# Shaping an antibody Fv against a DsrE family protein

The target, a DsrE family protein from Archaeoglobaceae: MISIIIHSGEWDRIYHAFSIASTYSALDKKVKVFLTYWAIETIVRGKFDCGSEEKNEKIRKGMEEGKIKTLDEMIKLGKEFGNLEIIICSGSMEVLGIKEEELPDWVDRVGGLAEQLMEAEKVIFV

The starting antibody Fv: VH: QVQLVQSGAEVKKPGASVKVSCKASGYTYTDYLMHWVRQAPGQGLEWMGRIYVLLNYTKYAPRLQDRVTMTRDTSTSTVYMELSSLRSEDTAVYYCARLDLSKKPFSLYWGQGTTVTVSS VL: DVVMTQSPLSLPVTLGQPASISCKSSQSRPYGDNSFYINWFQQRPGQSPRRLIYEGSKRDSGVPDRFSGSGSGTDFTLKISRVEAEDVGVYYCMQNMNPVRTFGQGTRLEIK

Modelled complex:
Amino acid sequence: MISIIIHSGEWDRIYHAFSIASTYSALDKKVKVFLTYWAIETIVRGKFDCGSEEKNEKIRKGMEEGKIKTLDEMIKLGKEFGNLEIIICSGSMEVLGIKEEELPDWVDRVGGLAEQLMEAEKVIFV
Amino acid sequence: QVQLVQSGAEVKKPGASVKVSCKASGYTYTDYLMHWVRQAPGQGLEWMGRIYVLLNYTKYAPRLQDRVTMTRDTSTSTVYMELSSLRSEDTAVYYCARLDLSKKPFSLYWGQGTTVTVSS
Amino acid sequence: DVVMTQSPLSLPVTLGQPASISCKSSQSRPYGDNSFYINWFQQRPGQSPRRLIYEGSKRDSGVPDRFSGSGSGTDFTLKISRVEAEDVGVYYCMQNMNPVRTFGQGTRLEIK
């Protein structure tokens, strides 16, 4: 199993981390994405910030032209291959005041870091 | 619009192999899954496996894994499903189903089905 | 393998009345909306299957709004609000929680 821990709140980093996850899923590798802190905040609260307005404009234009998937589309792609599980860090939710009702429908569970790492052969931190 | 045309009906003896083709007409690209699903007479649908054509990467139902092979020929826009060591219980209609991963939402197209009869 | 169990297996319905088809999975994710992984298919007599519902509740292109999907945990439902003559056929649930897909046994819908 491959663990991808996403901490960054920058939209383009989150997107690319899911691109890696979806590629592992397509290659028939079990992959678990563990969302923490600013990644959760960006996703749940719909923040779009890649760290500069130049980057924001390039990414936004790419999505409008169909050259870049939306985050939701990238995640659905990874799930279509059947090897992607997405976990929200329970501790991060508590700190951010995020309730389970606010989570996207593609979230598979809420859990802790220890459970994530017990089965991991490889850990990627974003 | 994508249309899937499968090869014609086959009659085989037990122990033989069958190779069913599924060809896309119109414009095609390789970022898609081709699923194979079979249906024995009077029975339900059974998923056999799929090939991710872009990466030439397959996944098979565990029950069939030792007997099924899926391959691609991108130059002819054709995917093949081969089932070996045929038994009478392999008598079924065999469907290909293409899931286009570049569409919003992912679009699913079905072939017309291929009847394979295994009899002595 | 995830086993999908449908009920009823045979469903006679009066034209214009509602119909409900149940599907139960042998596995679930501990949390979240497992219905996201549930798809529903229709097979009319003599035809190839056709997807009706994906991601638990989303209608595929060209599917009438009288069809709806719902569920959570291990229990999922396809509903037809008003059955029409063209709805005769066999209905299958299917899961894609794992790379290995599995179908339910099918529910044969007929007009009384």

The site includes a helical stretch of the target, where hydrophobic L77 and F81 lie among charged E73, K76, K79 and E80. Target A26 to D28 meet the heavy chain, and target D105 to R109 meet the light chain. Numbering is sequential along each chain.

All structures here are models, and every binding outcome is predicted from them rather than measured. Each round makes replacements in the template, the best design so far.

## Round 1

Q: Heavy-chain R50 in CDR-H2 grazes target F81, and light-chain D33 in CDR-L1 grazes target D105. What does R50E/D33K do?

A: Computed binding holds level, and the template stays. Light-chain K33 gains a salt bridge to target D105, but those to target D28 and E80 disappear, perhaps offsetting it.

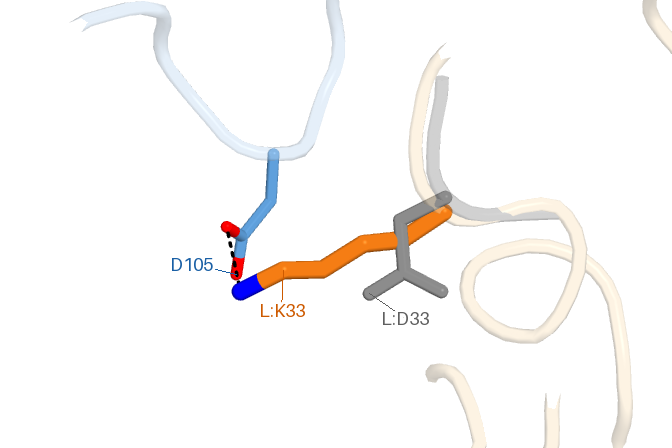
Light-chain D33K beside target D105, with the old side chain gray, the new one orange and the target's residues blue. Here and below, any dashes link polar atoms that lie close in one sampled model; the discussion ignores those that don't recur across predictions.

## Round 2

Q: Light-chain N96 in CDR-L3 brushes target K79, E80 and G82. How does N96L fare?

A: Computed binding is about the same, so asparagine stays. Leucine only skims target K79, suggesting little surface for it to bury.

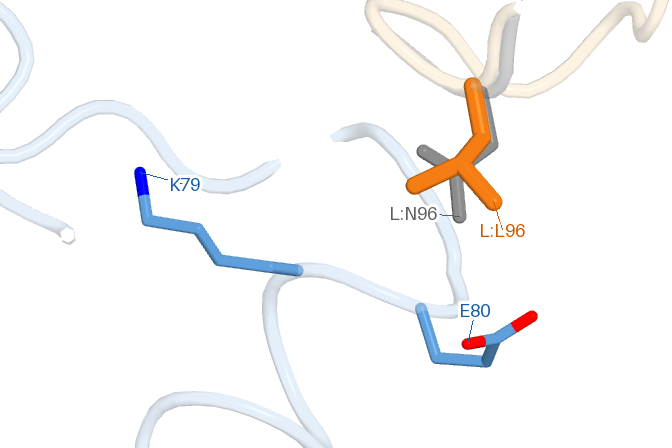
Light-chain N96L with target K79 and E80.

## Round 3

Q: Heavy-chain F106 in CDR-H3 rests against target K76 and L77. What follows from F106K?

A: Computed binding goes down sharply, and the replacement is dropped. Lysine finds no lasting contact, and heavy-chain L101 loses target L77 and F81. A positive charge probably suits neither this hydrophobic patch nor nearby target K76.

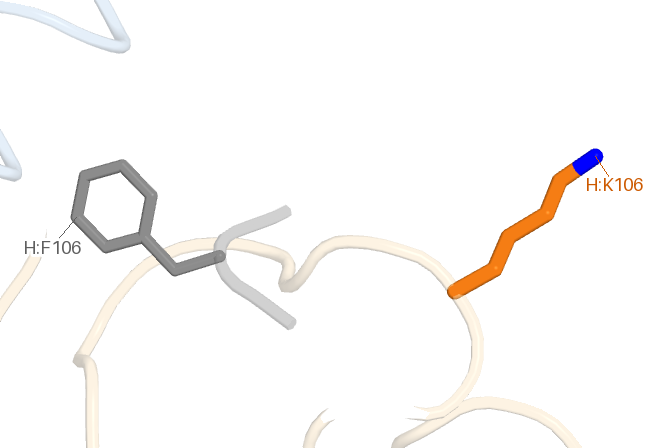
Heavy-chain F106K, with the old binder laid onto the new pose.

## Round 4

Q: Light-chain R101 in CDR-L3 holds target E80 through a salt bridge and a hydrogen bond to its backbone. What about R101W?

A: It is computed to be neutral and is not kept. Tryptophan loses both links, but heavy-chain R50 now lies against target F81 and hydrogen-bonds to its backbone, which may compensate.

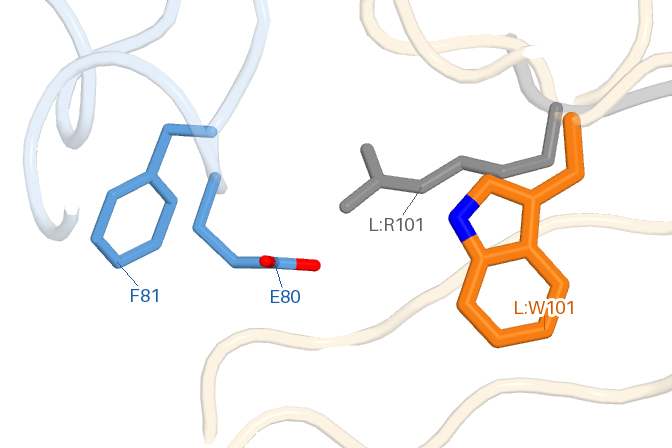
Light-chain R101W with target E80 and F81.

## Round 5

Q: Light-chain N96 still lightly touches target K79, E80 and G82. What does the smaller N96S do?

A: Computed binding hardly moves, and the template stands. Serine just reaches target K79. Together with the leucine result, this suggests the position contributes little.

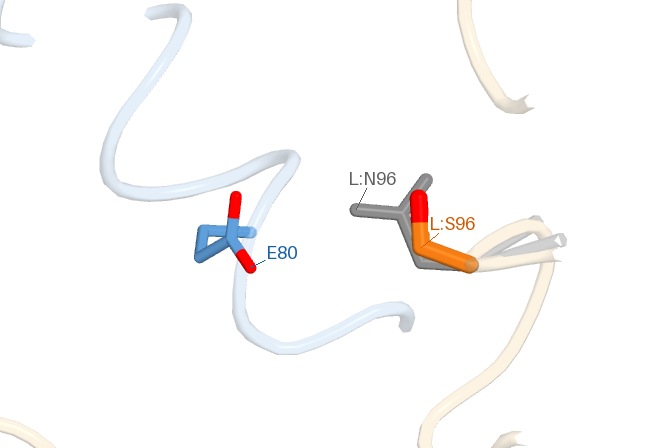
Light-chain N96S with target E80.

## Round 6

Q: Heavy-chain Y29 in CDR-H1 has no stable target contact, and light-chain D33 brushes target D105. How does Y29S/D33R turn out?

A: Computed binding goes up, and the pair enters the template. Heavy-chain S29 stays out of contact, while light-chain R33 hydrogen-bonds to the backbone of target E100, L103, P104 and V107. Arginine's reach and multiple donors plausibly suit these carbonyls, though neither replacement is tested alone.

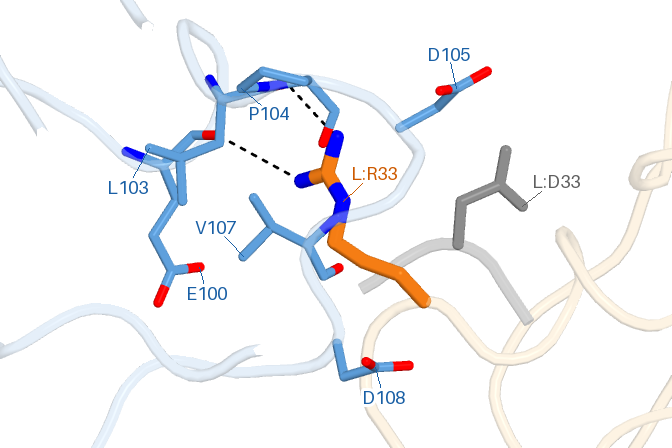
Light-chain D33R with target E100, L103, P104, D105, V107 and D108.

## Round 7

Q: Heavy-chain L33 in CDR-H1 leans on target F81, and light-chain F36 in CDR-L1 covers target K76, K79, D105 and W106. What comes of L33F/F36L?

A: The pair is computed to be favorable and is carried forward. Heavy-chain F33 spans target L77, E80 and F81, and heavy-chain H35 gains a hydrogen bond to that E80. Light-chain L36 makes only glancing contacts. Fuller coverage of the helix may explain the gain, but either replacement could contribute.

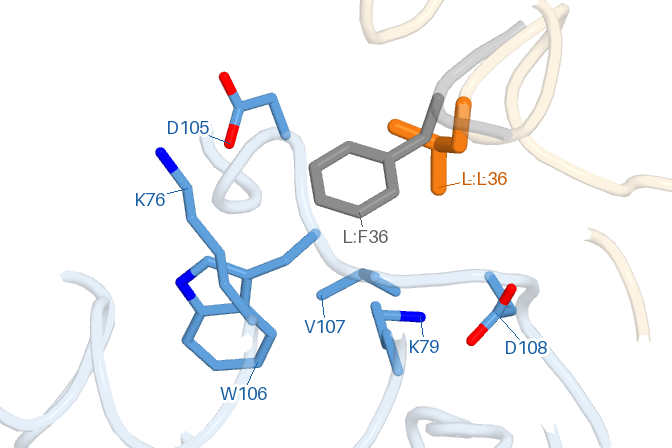
Light-chain F36L with target K76, K79 and D105 to D108.

## Round 8

Q: Light-chain G32 in CDR-L1 skims target D108 and R109, while light-chain P99 in CDR-L3 sits against target G82 and N83. What does G32A/P99G do?

A: Computed binding stays level, and neither is kept. Alanine adds no contact, and glycine touches the target more loosely than proline. A new hydrogen bond from light-chain N96 to the target E80 backbone may balance the losses.

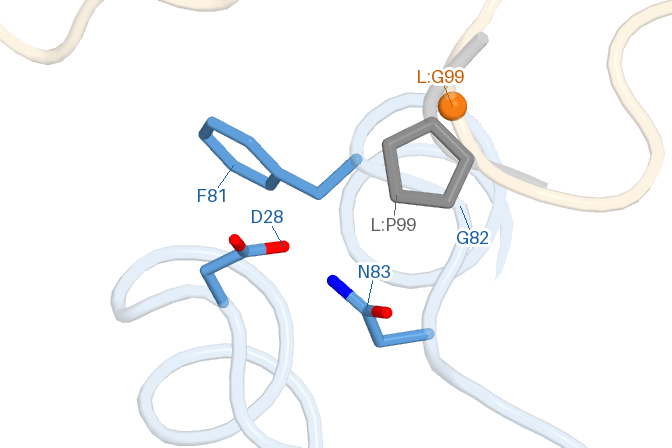
Light-chain P99G with target D28, F81, G82 and N83.

## Round 9

Q: Heavy-chain Y52 in CDR-H2 presses against target L77 and F81. What happens with Y52N?

A: Computed binding goes down steeply, so tyrosine stays. The model cannot place this antibody reliably, leaving its contacts unknown. Small, polar asparagine presumably cannot cover the hydrophobic patch as the ring does.

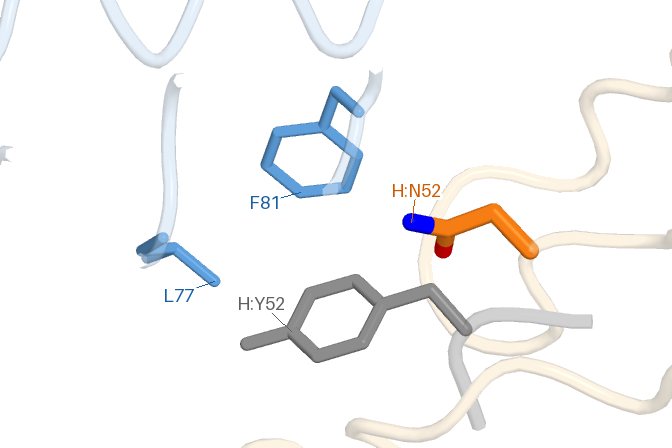
Heavy-chain Y52N with target L77 and F81.

## Round 10

Q: Light-chain Y31 in CDR-L1 now grazes target D108 and R109. How does Y31N compare?

A: The replacement is computed to be neutral, and the template remains. Asparagine makes the same faint contacts, so the ring seems dispensable here.

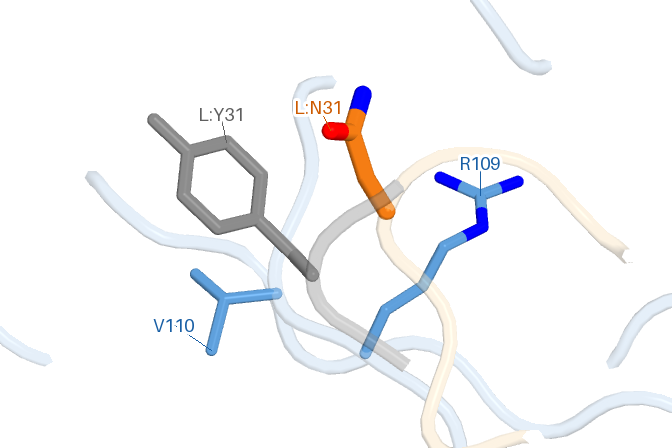
Light-chain Y31N with target R109 and V110.

## Round 11

Q: Heavy-chain F33 lies across target L77, E80 and F81, and light-chain Y31 brushes target D108 and R109. What does F33V/Y31F bring?

A: The pair is computed to be unfavorable and is set aside. Light-chain F31 settles against target E100, L103 and V107 to V110, but heavy-chain V33 retains only target F81. Lost coverage of the helix probably outweighs the added light-chain contact.

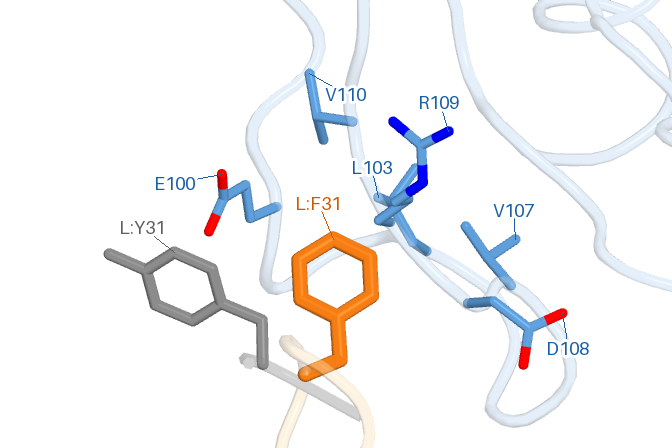
Light-chain Y31F with target E100, L103 and V107 to V110, the old binder laid onto the new pose.

## Round 12

Q: Heavy-chain R50 now rests on target F81, and heavy-chain Y52 on target L77 and F81. What is the effect of R50M/Y52W?

A: Computed binding goes down a long way, and the template is retained. Methionine scarcely reaches target F81, while tryptophan keeps it but trades target L77 for A26. The larger ring may fit poorly, although losing arginine could also matter.

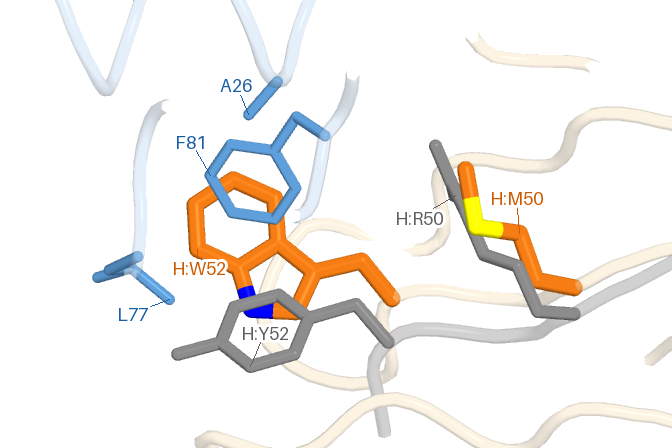
Heavy-chain R50M/Y52W with target A26, L77 and F81.

## Round 13

Q: Heavy-chain K59 in CDR-H2 forms a salt bridge with target D28, and light-chain Y37 in CDR-L1 hydrogen-bonds to target K79 and D108. How does K59L/Y37G fare?

A: It is computed to be strongly unfavorable and is discarded. Neither new residue holds on to the target. The salt bridge also vanishes in round 1 without net cost, so losing tyrosine is the likelier cause, though it is not isolated.

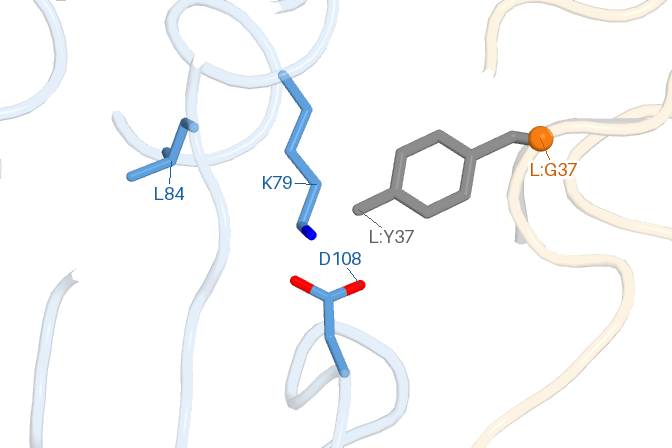
Light-chain Y37G with target K79, L84 and D108.

## Round 14

Q: Heavy-chain K104 in CDR-H3, initially paired with target E73, has no persistent contact in the template. What does K104L do?

A: Computed binding goes up, making this the template. Leucine nestles against target D72, E73 and K76, and its backbone hydrogen-bonds to that E73. Heavy-chain L101 and F106 also gain contacts, while some elsewhere lapse. Leucine probably fits the nonpolar stems of these charged side chains, helping to seat the loop.

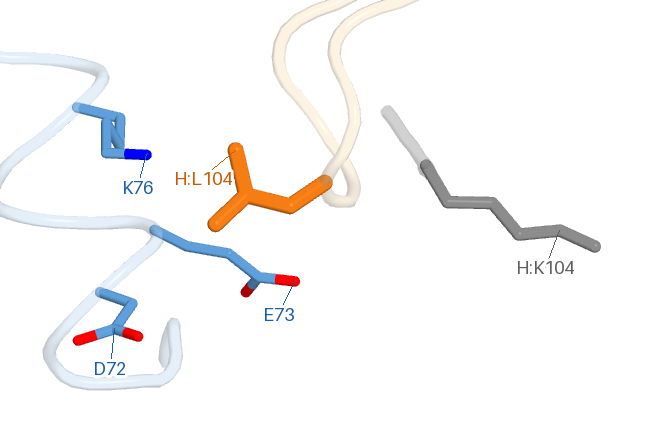
Heavy-chain K104L with target D72, E73 and K76.

## Round 15

Q: Light-chain Y31 lightly touches target D108 and R109. What results from Y31Q?

A: Computed binding is essentially unchanged, and tyrosine stays. Glutamine only brushes target R109, consistent with a tolerant position at the rim.

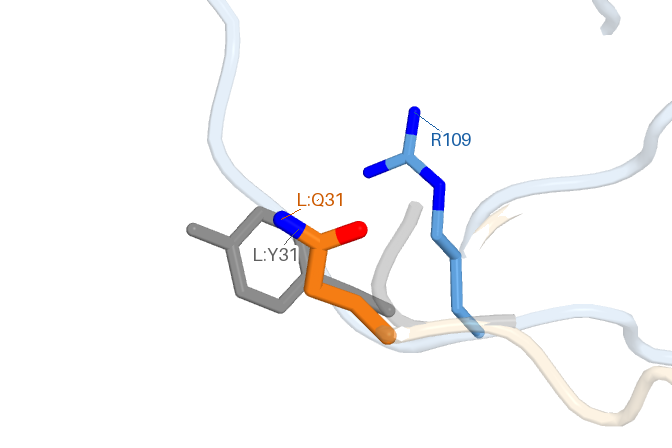
Light-chain Y31Q with target R109.

## The resulting design

The best design overall comes from round 14: VH: QVQLVQSGAEVKKPGASVKVSCKASGYTSTDYFMHWVRQAPGQGLEWMGRIYVLLNYTKYAPRLQDRVTMTRDTSTSTVYMELSSLRSEDTAVYYCARLDLSKLPFSLYWGQGTTVTVSS VL: DVVMTQSPLSLPVTLGQPASISCKSSQSRPYGRNSLYINWFQQRPGQSPRRLIYEGSKRDSGVPDRFSGSGSGTDFTLKISRVEAEDVGVYYCMQNMNPVRTFGQGTRLEIK

It carries heavy-chain Y29S/L33F/K104L and light-chain D33R/F36L. Its computed binding is far above that of the start, and its interface is modelled with confidence.

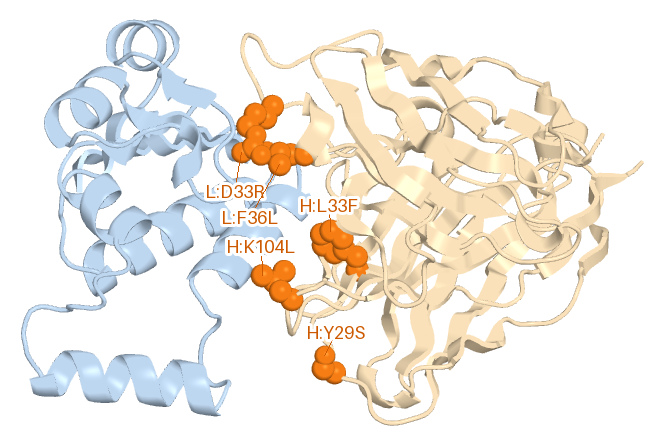
The whole final complex, with the target pale blue, the binder pale orange and the side chains that differ from the start as orange spheres.

## What this target wants

The predictions favor hydrophobic coverage of the target helix around L77 and F81. That means phenylalanine at heavy-chain 106, tyrosine at heavy-chain 52 and probably phenylalanine at heavy-chain 33. Leucine is preferred to lysine at heavy-chain 104, despite the acidic target residues beside it.

Around target V107 and D108, they appear to favor hydrogen bonding, with arginine at light-chain 33 reaching the target backbone and tyrosine at light-chain 37 linking target K79 and D108. Both inferences rest on paired replacements.

Light-chain 31, 96 and 101 tolerate the single replacements tried. The predictions argue against lysine at heavy-chain 106 and a small polar residue at heavy-chain 52. Less certainly, they also disfavor tryptophan at heavy-chain 52 and shrinking heavy-chain 33 or light-chain 37.